Substitutions in a minibinder against a tetratricopeptide repeat protein

The target is a tetratricopeptide repeat protein: MAIPEDRRKLAVDLFNHVWTLLGTEKRTPEQDDEMIHAAHASRHHWAEVGTGANLARGEWQISRVYVTLGRAEPALYHAGRCLAYCKASPDDIADWDLPYAYEALSRAHTVAGNHEEAEQLAARARELAEQVADAEDSDHLAGDLATLP

The starting minibinder is: NIYLPLKEADELLENLRRIRHKLKFGGVDESEPDFARFKELFREFHKQYKKGKAEENPKSIEFDEELVKELLIVRDKMISKLKGE

In silico complex, binder last:
Amino acid sequence: MAIPEDRRKLAVDLFNHVWTLLGTEKRTPEQDDEMIHAAHASRHHWAEVGTGANLARGEWQISRVYVTLGRAEPALYHAGRCLAYCKASPDDIADWDLPYAYEALSRAHTVAGNHEEAEQLAARARELAEQVADAEDSDHLAGDLATLP
Amino acid sequence: NIYLPLKEADELLENLRRIRHKLKFGGVDESEPDFARFKELFREFHKQYKKGKAEENPKSIEFDEELVKELLIVRDKMISKLKGE
């Protein structure tokens, strides 16, 4: 059994590895598979050592992976889990976590063809984004929300 | 001091913002000295960017040369963290 520091390092390193794969323009099928495994592995390790914030962000990234691959059902499932962890852990999350959960739901519904739901969820994300206090967090979030319906 | 063309200043700002976001999402230890220094340098860079951007018809933005030198070094450390190196 890994010690907590080693497990945290794995969770962080795997999460960052997924960022690299998400940013790869023409992934091979093997890289797509690695991206899926790394995202789930990162989230798995957070379950042992993380806070509700880490769990929510792990679910967020899994949802983004499946959106990127065009797989609606798992994108929806994991975006829903992201929102659930945000609601269950209000003291753990940052003010930008909740709008990102709605961003994930909006993108997942878009992949699913549920365009009215995607628009409603995007509107909710934008409303919540107004409450983000840190200017750098707010600016980055605004950039991500600009691509929602 | 140094002058960055507006396009290069914009691109660097976005690059720094993206790196900060990715690391925070991924659970970086925000008290870790290199990340703490990155946040401090980025905050000062952004302040100088805003000052230059507010001038009438800016073609370039003036930055403290030593600020930019250190920021690029620390940015490379942050990129290494994202790559697991």
């Amino acid at each position: 059994m890994a010690i907590p520091e080693d497990r945290r390092k794995l969770a962080v390193d795997l999460f960052n590895h997924v960022w690299t794969l998400l940013g790869t323009e023409k992934r091979t099928p093997e890289q797509d598979d690695e991206m899926i495994h790394a995202a789930h592995a990162s989230r798995h390790h957070w379950a042992e050592v993380g806070t509700g914030a880490n769990l929510a962000r792990g679910e967020w990234q899994i949802s983004r992976v499946y959106v990127t691959l065009g797989r609606a059902e798992p994108a929806l499932y994991h975006a829903g889990r992201c929102l659930a962890y945000c609601k269950a852990s209000p003291d753990d999350i940052a003010d930008w976590d909740l709008p990102y959960a709605y961003e994930a739901l909006s993108r997942a519904h878009t992949v699913a063809g549920n365009h009215e739901e995607a628009e409603q969820l995007a509107a909710r994300a934008r409303e919540l984004a107004e409450q983000v206090a840190d200017a750098e967090d707010s600016d980055h979030l605004a950039g991500d929300l600009a691509t929602l319906p | 001091n140094i002058y960055l063309p507006l396009k290069e200043a914009d691109e660097l700002l976005e690059n720094l913002r993206r790196i900060r976001h990715k690391l925070k999402f991924g659970g970086v230890d925000e008290s870790e000295p290199d990340f703490a220094r990155f946040k401090e340098l980025f905050r000062e860079f952004h302040k100088q960017y805003k000052k230059g951007k507010a001038e009438e018809n800016p073609k370039s933005i003036e930055f403290d040369e030593e600020l930019v030198k250190e920021l690029l070094i620390v940015r490379d450390k942050m990129i290494s963290k994202l790559k697991g190196e």

All structures and effects described here are computed predictions, not measurements, and real binding may differ.

1. What does L23Y do in the binder's first helix, where leucine only grazes the target's N16? Predicted affinity falls sharply against the starting design. The variant cannot be placed on the target with confidence, so no contacts explain the result, though tyrosine may be too bulky here.

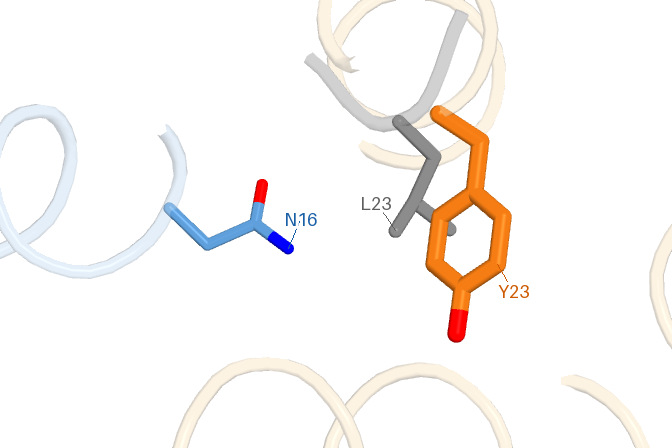
L23Y beside target N16, with the old side chain gray, the new one orange and target residues blue. Here and below, any dashes link polar atoms that lie close in one sampled model; the text follows the consensus of the predictions, so the two can differ.

2. In the binder's third helix, L82 rests against target N16, so how does L82Y fare? It is predicted to impair binding severely. Tyrosine lies against target V12 instead. Binder K22 gains contact with target N16, but binder R17 loses its salt bridge to target D139, and binder K22 and F25 loosen their hold on target W19. The larger ring probably disturbs how the first helix sits.

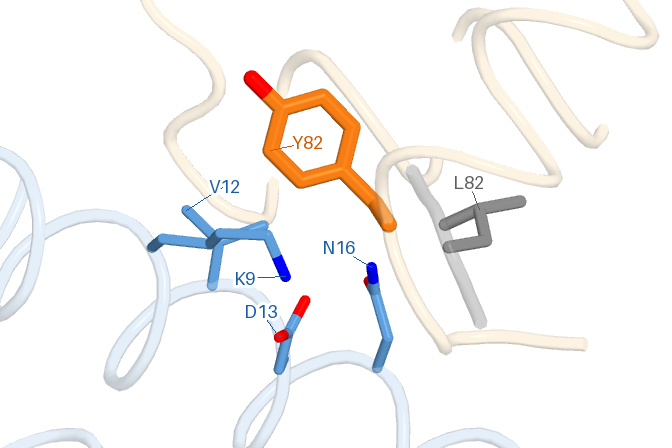
L82Y near target K9, V12, D13 and N16, with the old binder overlaid on the new pose.

3. What happens with K22Y, which replaces a first-helix lysine that lies against target W19 and shares a backbone hydrogen bond with it? Predicted affinity decreases greatly. Tyrosine still touches W19, but the hydrogen bond is gone, suggesting that a rigid ring cannot reproduce the fit of a slender, flexible lysine.

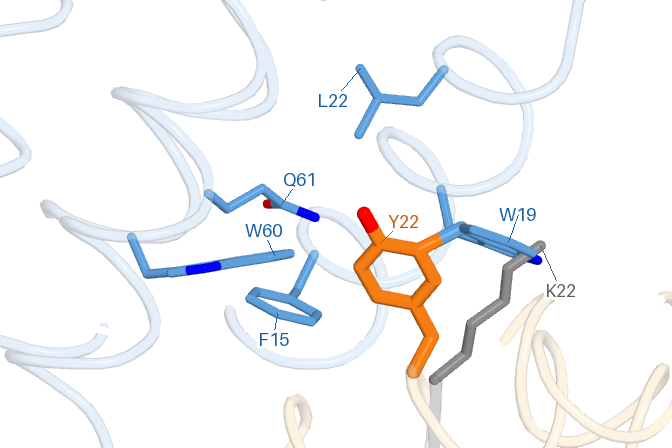
K22Y among target F15, W19, L22, W60 and Q61.

4. Does R18N matter, given that this first-helix arginine only brushes target H140? Predicted affinity increases, and this variant becomes the current lead. Asparagine touches H140 just as lightly, so the contacts do not explain the gain.

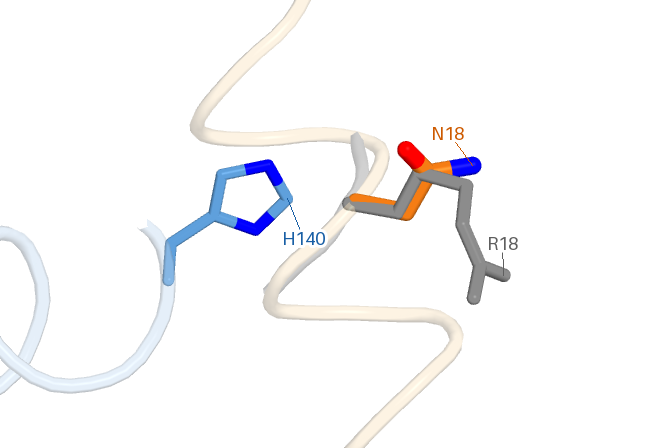
R18N beside target H140.

5. With R18N carried forward, what does K22L do to the lysine's packing and backbone hydrogen bond at target W19? The substitution is expected to reduce affinity greatly, and no reliable bound arrangement emerges. Together with the tyrosine result, this suggests that hydrophobic surface cannot replace lysine's reach and charged tip.

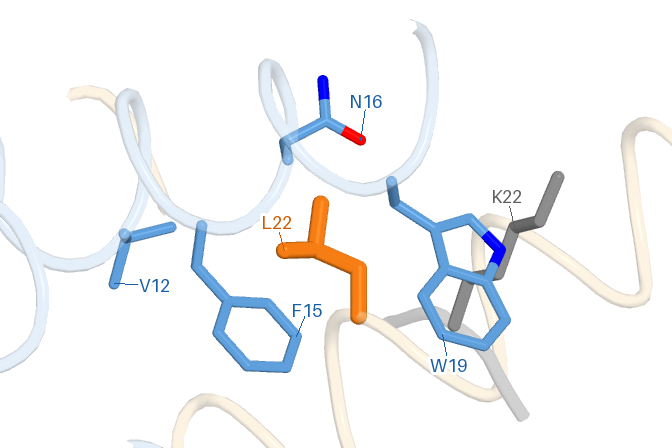
K22L with target V12, F15, N16 and W19.

6. How does F42W fare in the second helix, where phenylalanine sits against target E136? Predicted affinity falls steeply. Tryptophan keeps that contact, while binder R17 stops packing against target D139. The bigger ring may crowd its neighbors, but the contacts alone do not account for so large an effect.

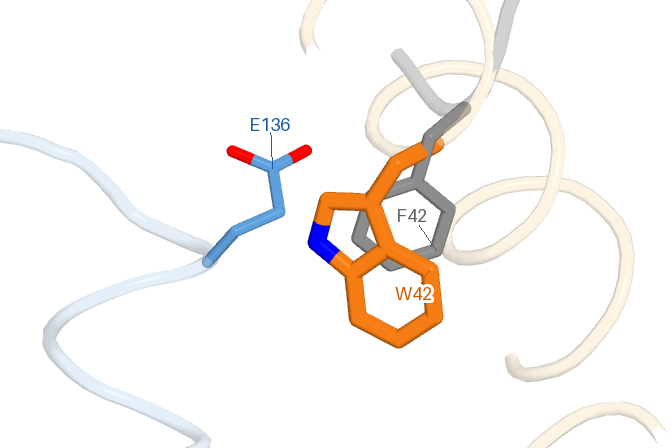
F42W next to target E136.

7. What follows from K24M, at a first-helix lysine that touches target W96 and forms a salt bridge with target D137? A large decrease in predicted affinity follows. Methionine touches both but cannot pair charges. Binder R43 gains a salt bridge to target D134, while binder R17 loses its packing against target D139 and H140, and binder K22 its hydrogen bond to target W19. This wider disturbance may be the main cost.

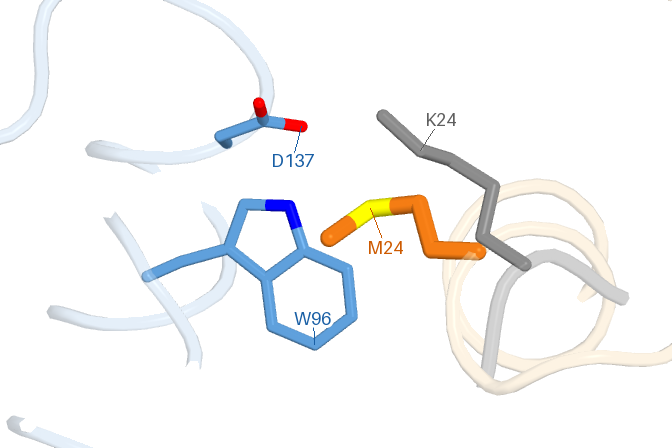
K24M with target W96 and D137.

8. Binder H21, in the first helix, nestles against target W19, Y100 and H140 and hydrogen-bonds to H140, so what does H21F do? Predicted affinity stays about the same, and the current lead keeps histidine. Phenylalanine meets the same residues without the hydrogen bond, and binder R17 loses packing against target D139 and H140. Filling this aromatic site with a ring seems to matter more than the bond.

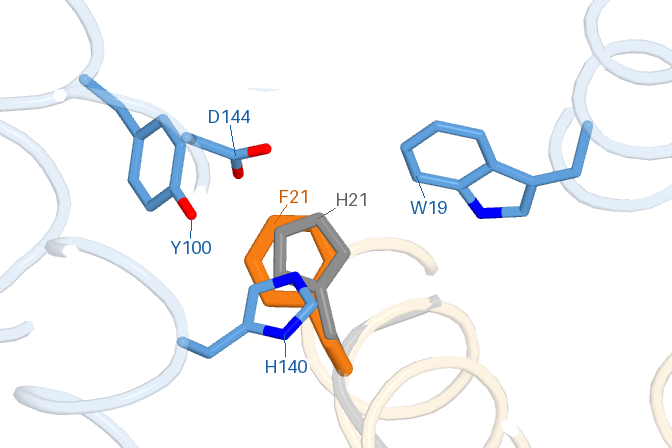
H21F among target W19, Y100, H140 and D144.

9. What about R43K, at a second-helix arginine with no lasting target contact? Predicted affinity is essentially unchanged, and the substitution is not kept. Lysine finds no stable partner either, and preserves the charge. Binder R17 again loses packing against target D139, which suggests that this loss alone costs little.

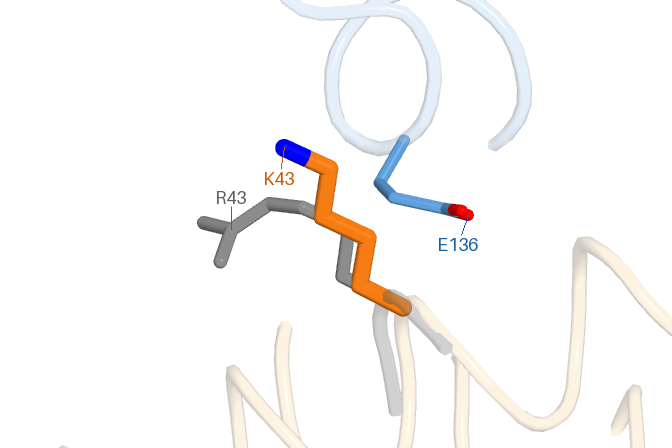
R43K near target E136.

10. How does L82F compare with the leucine lying against target N16? It is predicted to impair binding greatly. Phenylalanine only skims target D13 and N16, and binder R17 no longer packs against target D139. Since tyrosine also fares badly, the likely problem is the aromatic ring's size and shape rather than a hydroxyl group.

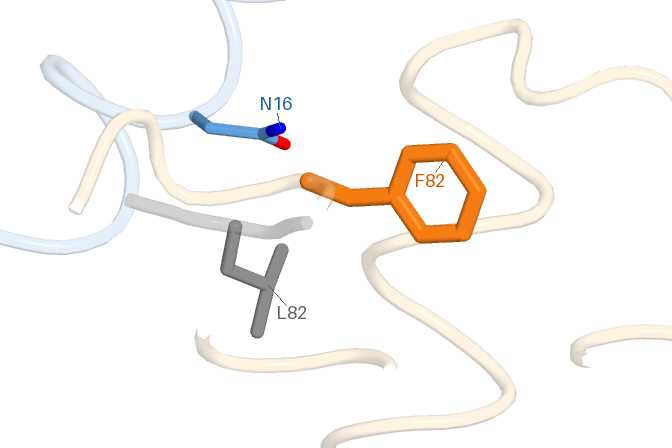
L82F beside target N16, with the old binder overlaid on the new pose.

11. What does R17L do where the first-helix arginine lies across target D139 and H140? Predicted affinity decreases sharply. Leucine contacts target E136 instead and the binder shifts, so target W19 loses its hydrogen bond with binder K22 and its packing with binder F25. A hydrophobic side chain probably suits this acidic, polar patch poorly.

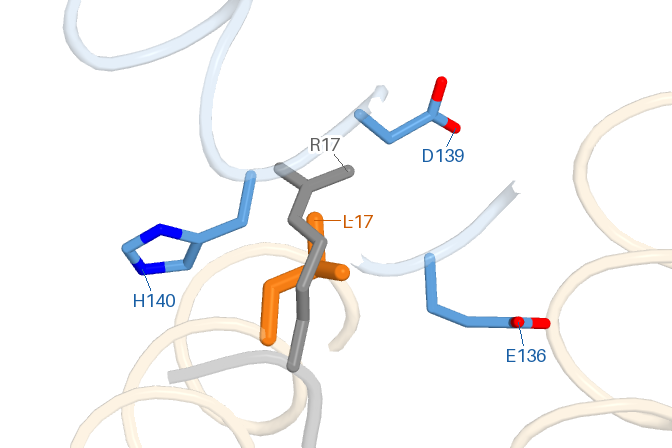
R17L with target E136, D139 and H140.

12. What comes of F25M, at a first-helix phenylalanine surrounded by target F15, W19, R57, W60, W96 and Y100? Predicted affinity rises, and F25M joins R18N in the current lead. Methionine touches the same residues, so the gain may come from a flexible, sulfur-containing chain settling more comfortably among the aromatic rings.

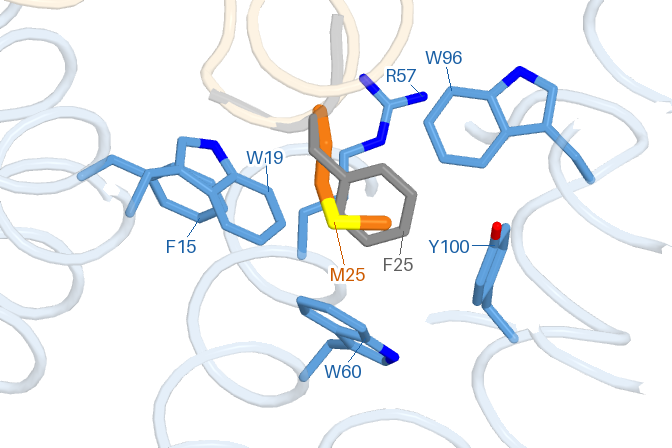
F25M among target F15, W19, R57, W60, W96 and Y100.

13. In the loop after the first helix, binder G27 lightly touches target V12, W46 and N54, so how does G27K fare? It is expected to reduce affinity substantially. Lysine presses against W46 and N54 but brings its positive charge close to target R57. Binder R17 loses a salt bridge to target E136, and binder K22 its hydrogen bond to target W19. Charge repulsion and the loss of glycine's backbone freedom are both plausible causes.

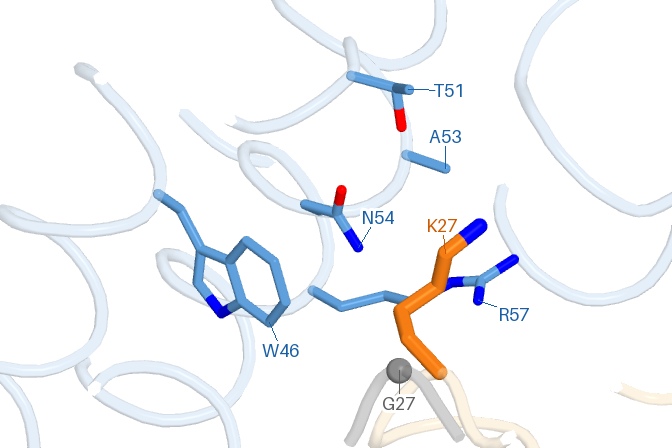
G27K near target W46, T51, A53, N54 and R57.

14. What happens with R17S, when the arginine now forms salt bridges with target E136 and D139 and lies against target D139 and H140? The substitution is predicted to improve binding and enters the current lead. Serine hydrogen-bonds to H140. Binder R43 gains packing and a salt bridge with E136, while binder H46 trades its hydrogen bond to E136 for contact with target A135. Unlike leucine, a small polar residue appears to suit this patch while letting the second helix engage it.

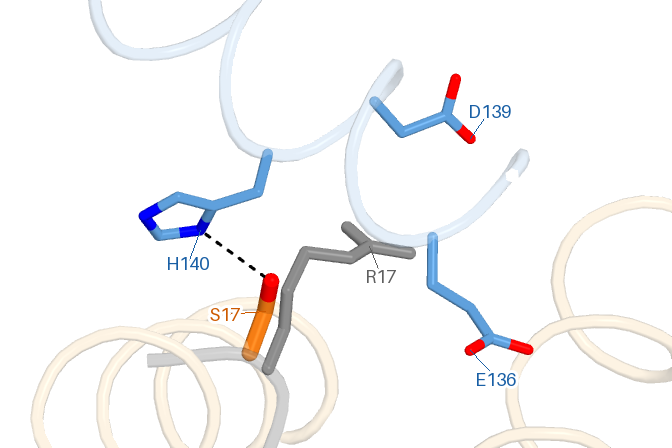
R17S with target E136, D139 and H140.

15. What does K24G do, removing the side chain that touches target W96 and pairs with target D137? Predicted affinity holds roughly level, and lysine stays in the current lead. Glycine makes only glancing contact with target R57. The salt bridge thus seems dispensable in this background, and methionine's penalty may reflect an awkward fit more than lost charge.

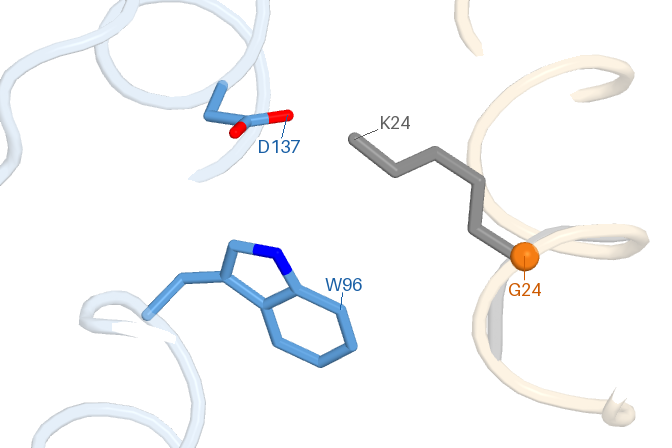
K24G beside target W96 and D137.

16. Binder R20, in the first helix, forms salt bridges with target D134, E136 and D137 and rests against E136, so what does R20H do? There is little change in predicted affinity, and arginine is retained. Histidine merely brushes D137, while binder K24 gains a backbone hydrogen bond to target R57. That bond may compensate, or the salt bridges may add little because water competes for the charges.

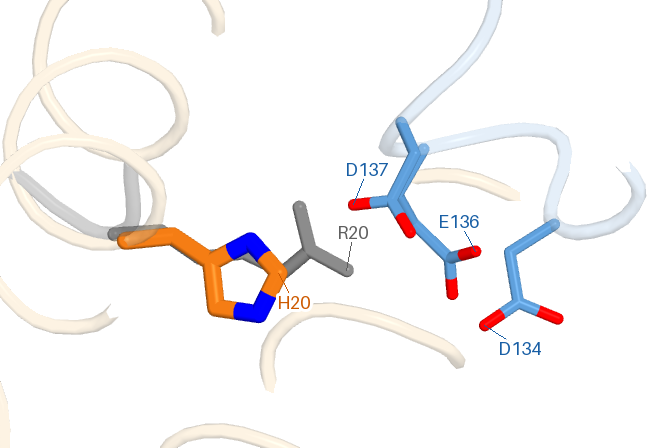
R20H with target D134, E136 and D137.

17. How does R43K fare now that the arginine pairs with target D134 and E136 and lies against E136? Predicted affinity is again about the same, and the current lead stands. Lysine preserves those contacts, and binder H46 regains its hydrogen bond to E136. Either positive side chain appears to serve.

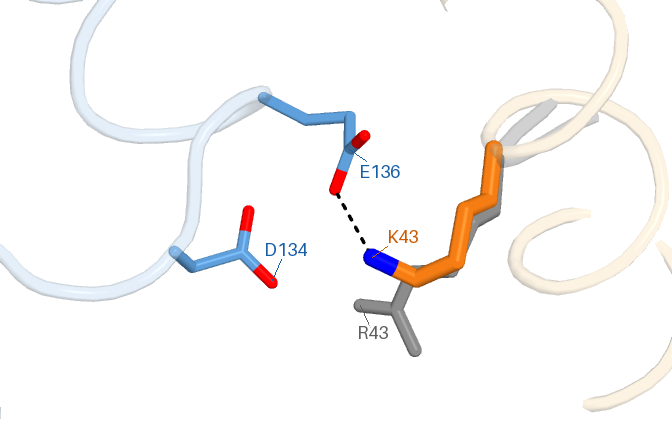
R43K beside target D134 and E136.

The best design overall carries R17S, R18N and F25M, with a confidently modelled interface and much higher predicted affinity than the starting design: NIYLPLKEADELLENLSNIRHKLKMGGVDESEPDFARFKELFREFHKQYKKGKAEENPKSIEFDEELVKELLIVRDKMISKLKGE

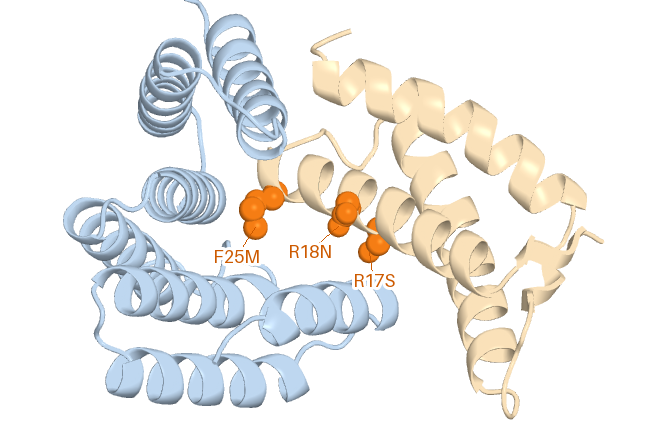
The whole final complex, with the target pale blue, the binder pale orange and side chains that differ from the start as orange spheres.

The predictions favor a binder whose first helix fills the aromatic site formed by target F15, W19, W60, W96 and Y100. They prefer methionine to phenylalanine at binder position 25, accept histidine or phenylalanine at 21, and favor lysine at 22, against target W19. Asparagine is preferred to arginine at binder position 18, for no evident structural reason.

Along the target's largely acidic stretch from D134 to H140, the predictions favor a small polar serine at binder position 17. Binder R20, K24, R43 and K50 supply salt bridges there, although R20H, K24G and R43K are each tolerated on their own. Binder F42 and H46 rest against target E136, and binder L82 against target N16.

The substitutions to avoid, all with large predicted losses, are bulkier aromatic residues at binder positions 23, 42 and 82, leucine or tyrosine at 22, leucine at 17, methionine at 24, and lysine in place of the loop glycine at 27, near target R57.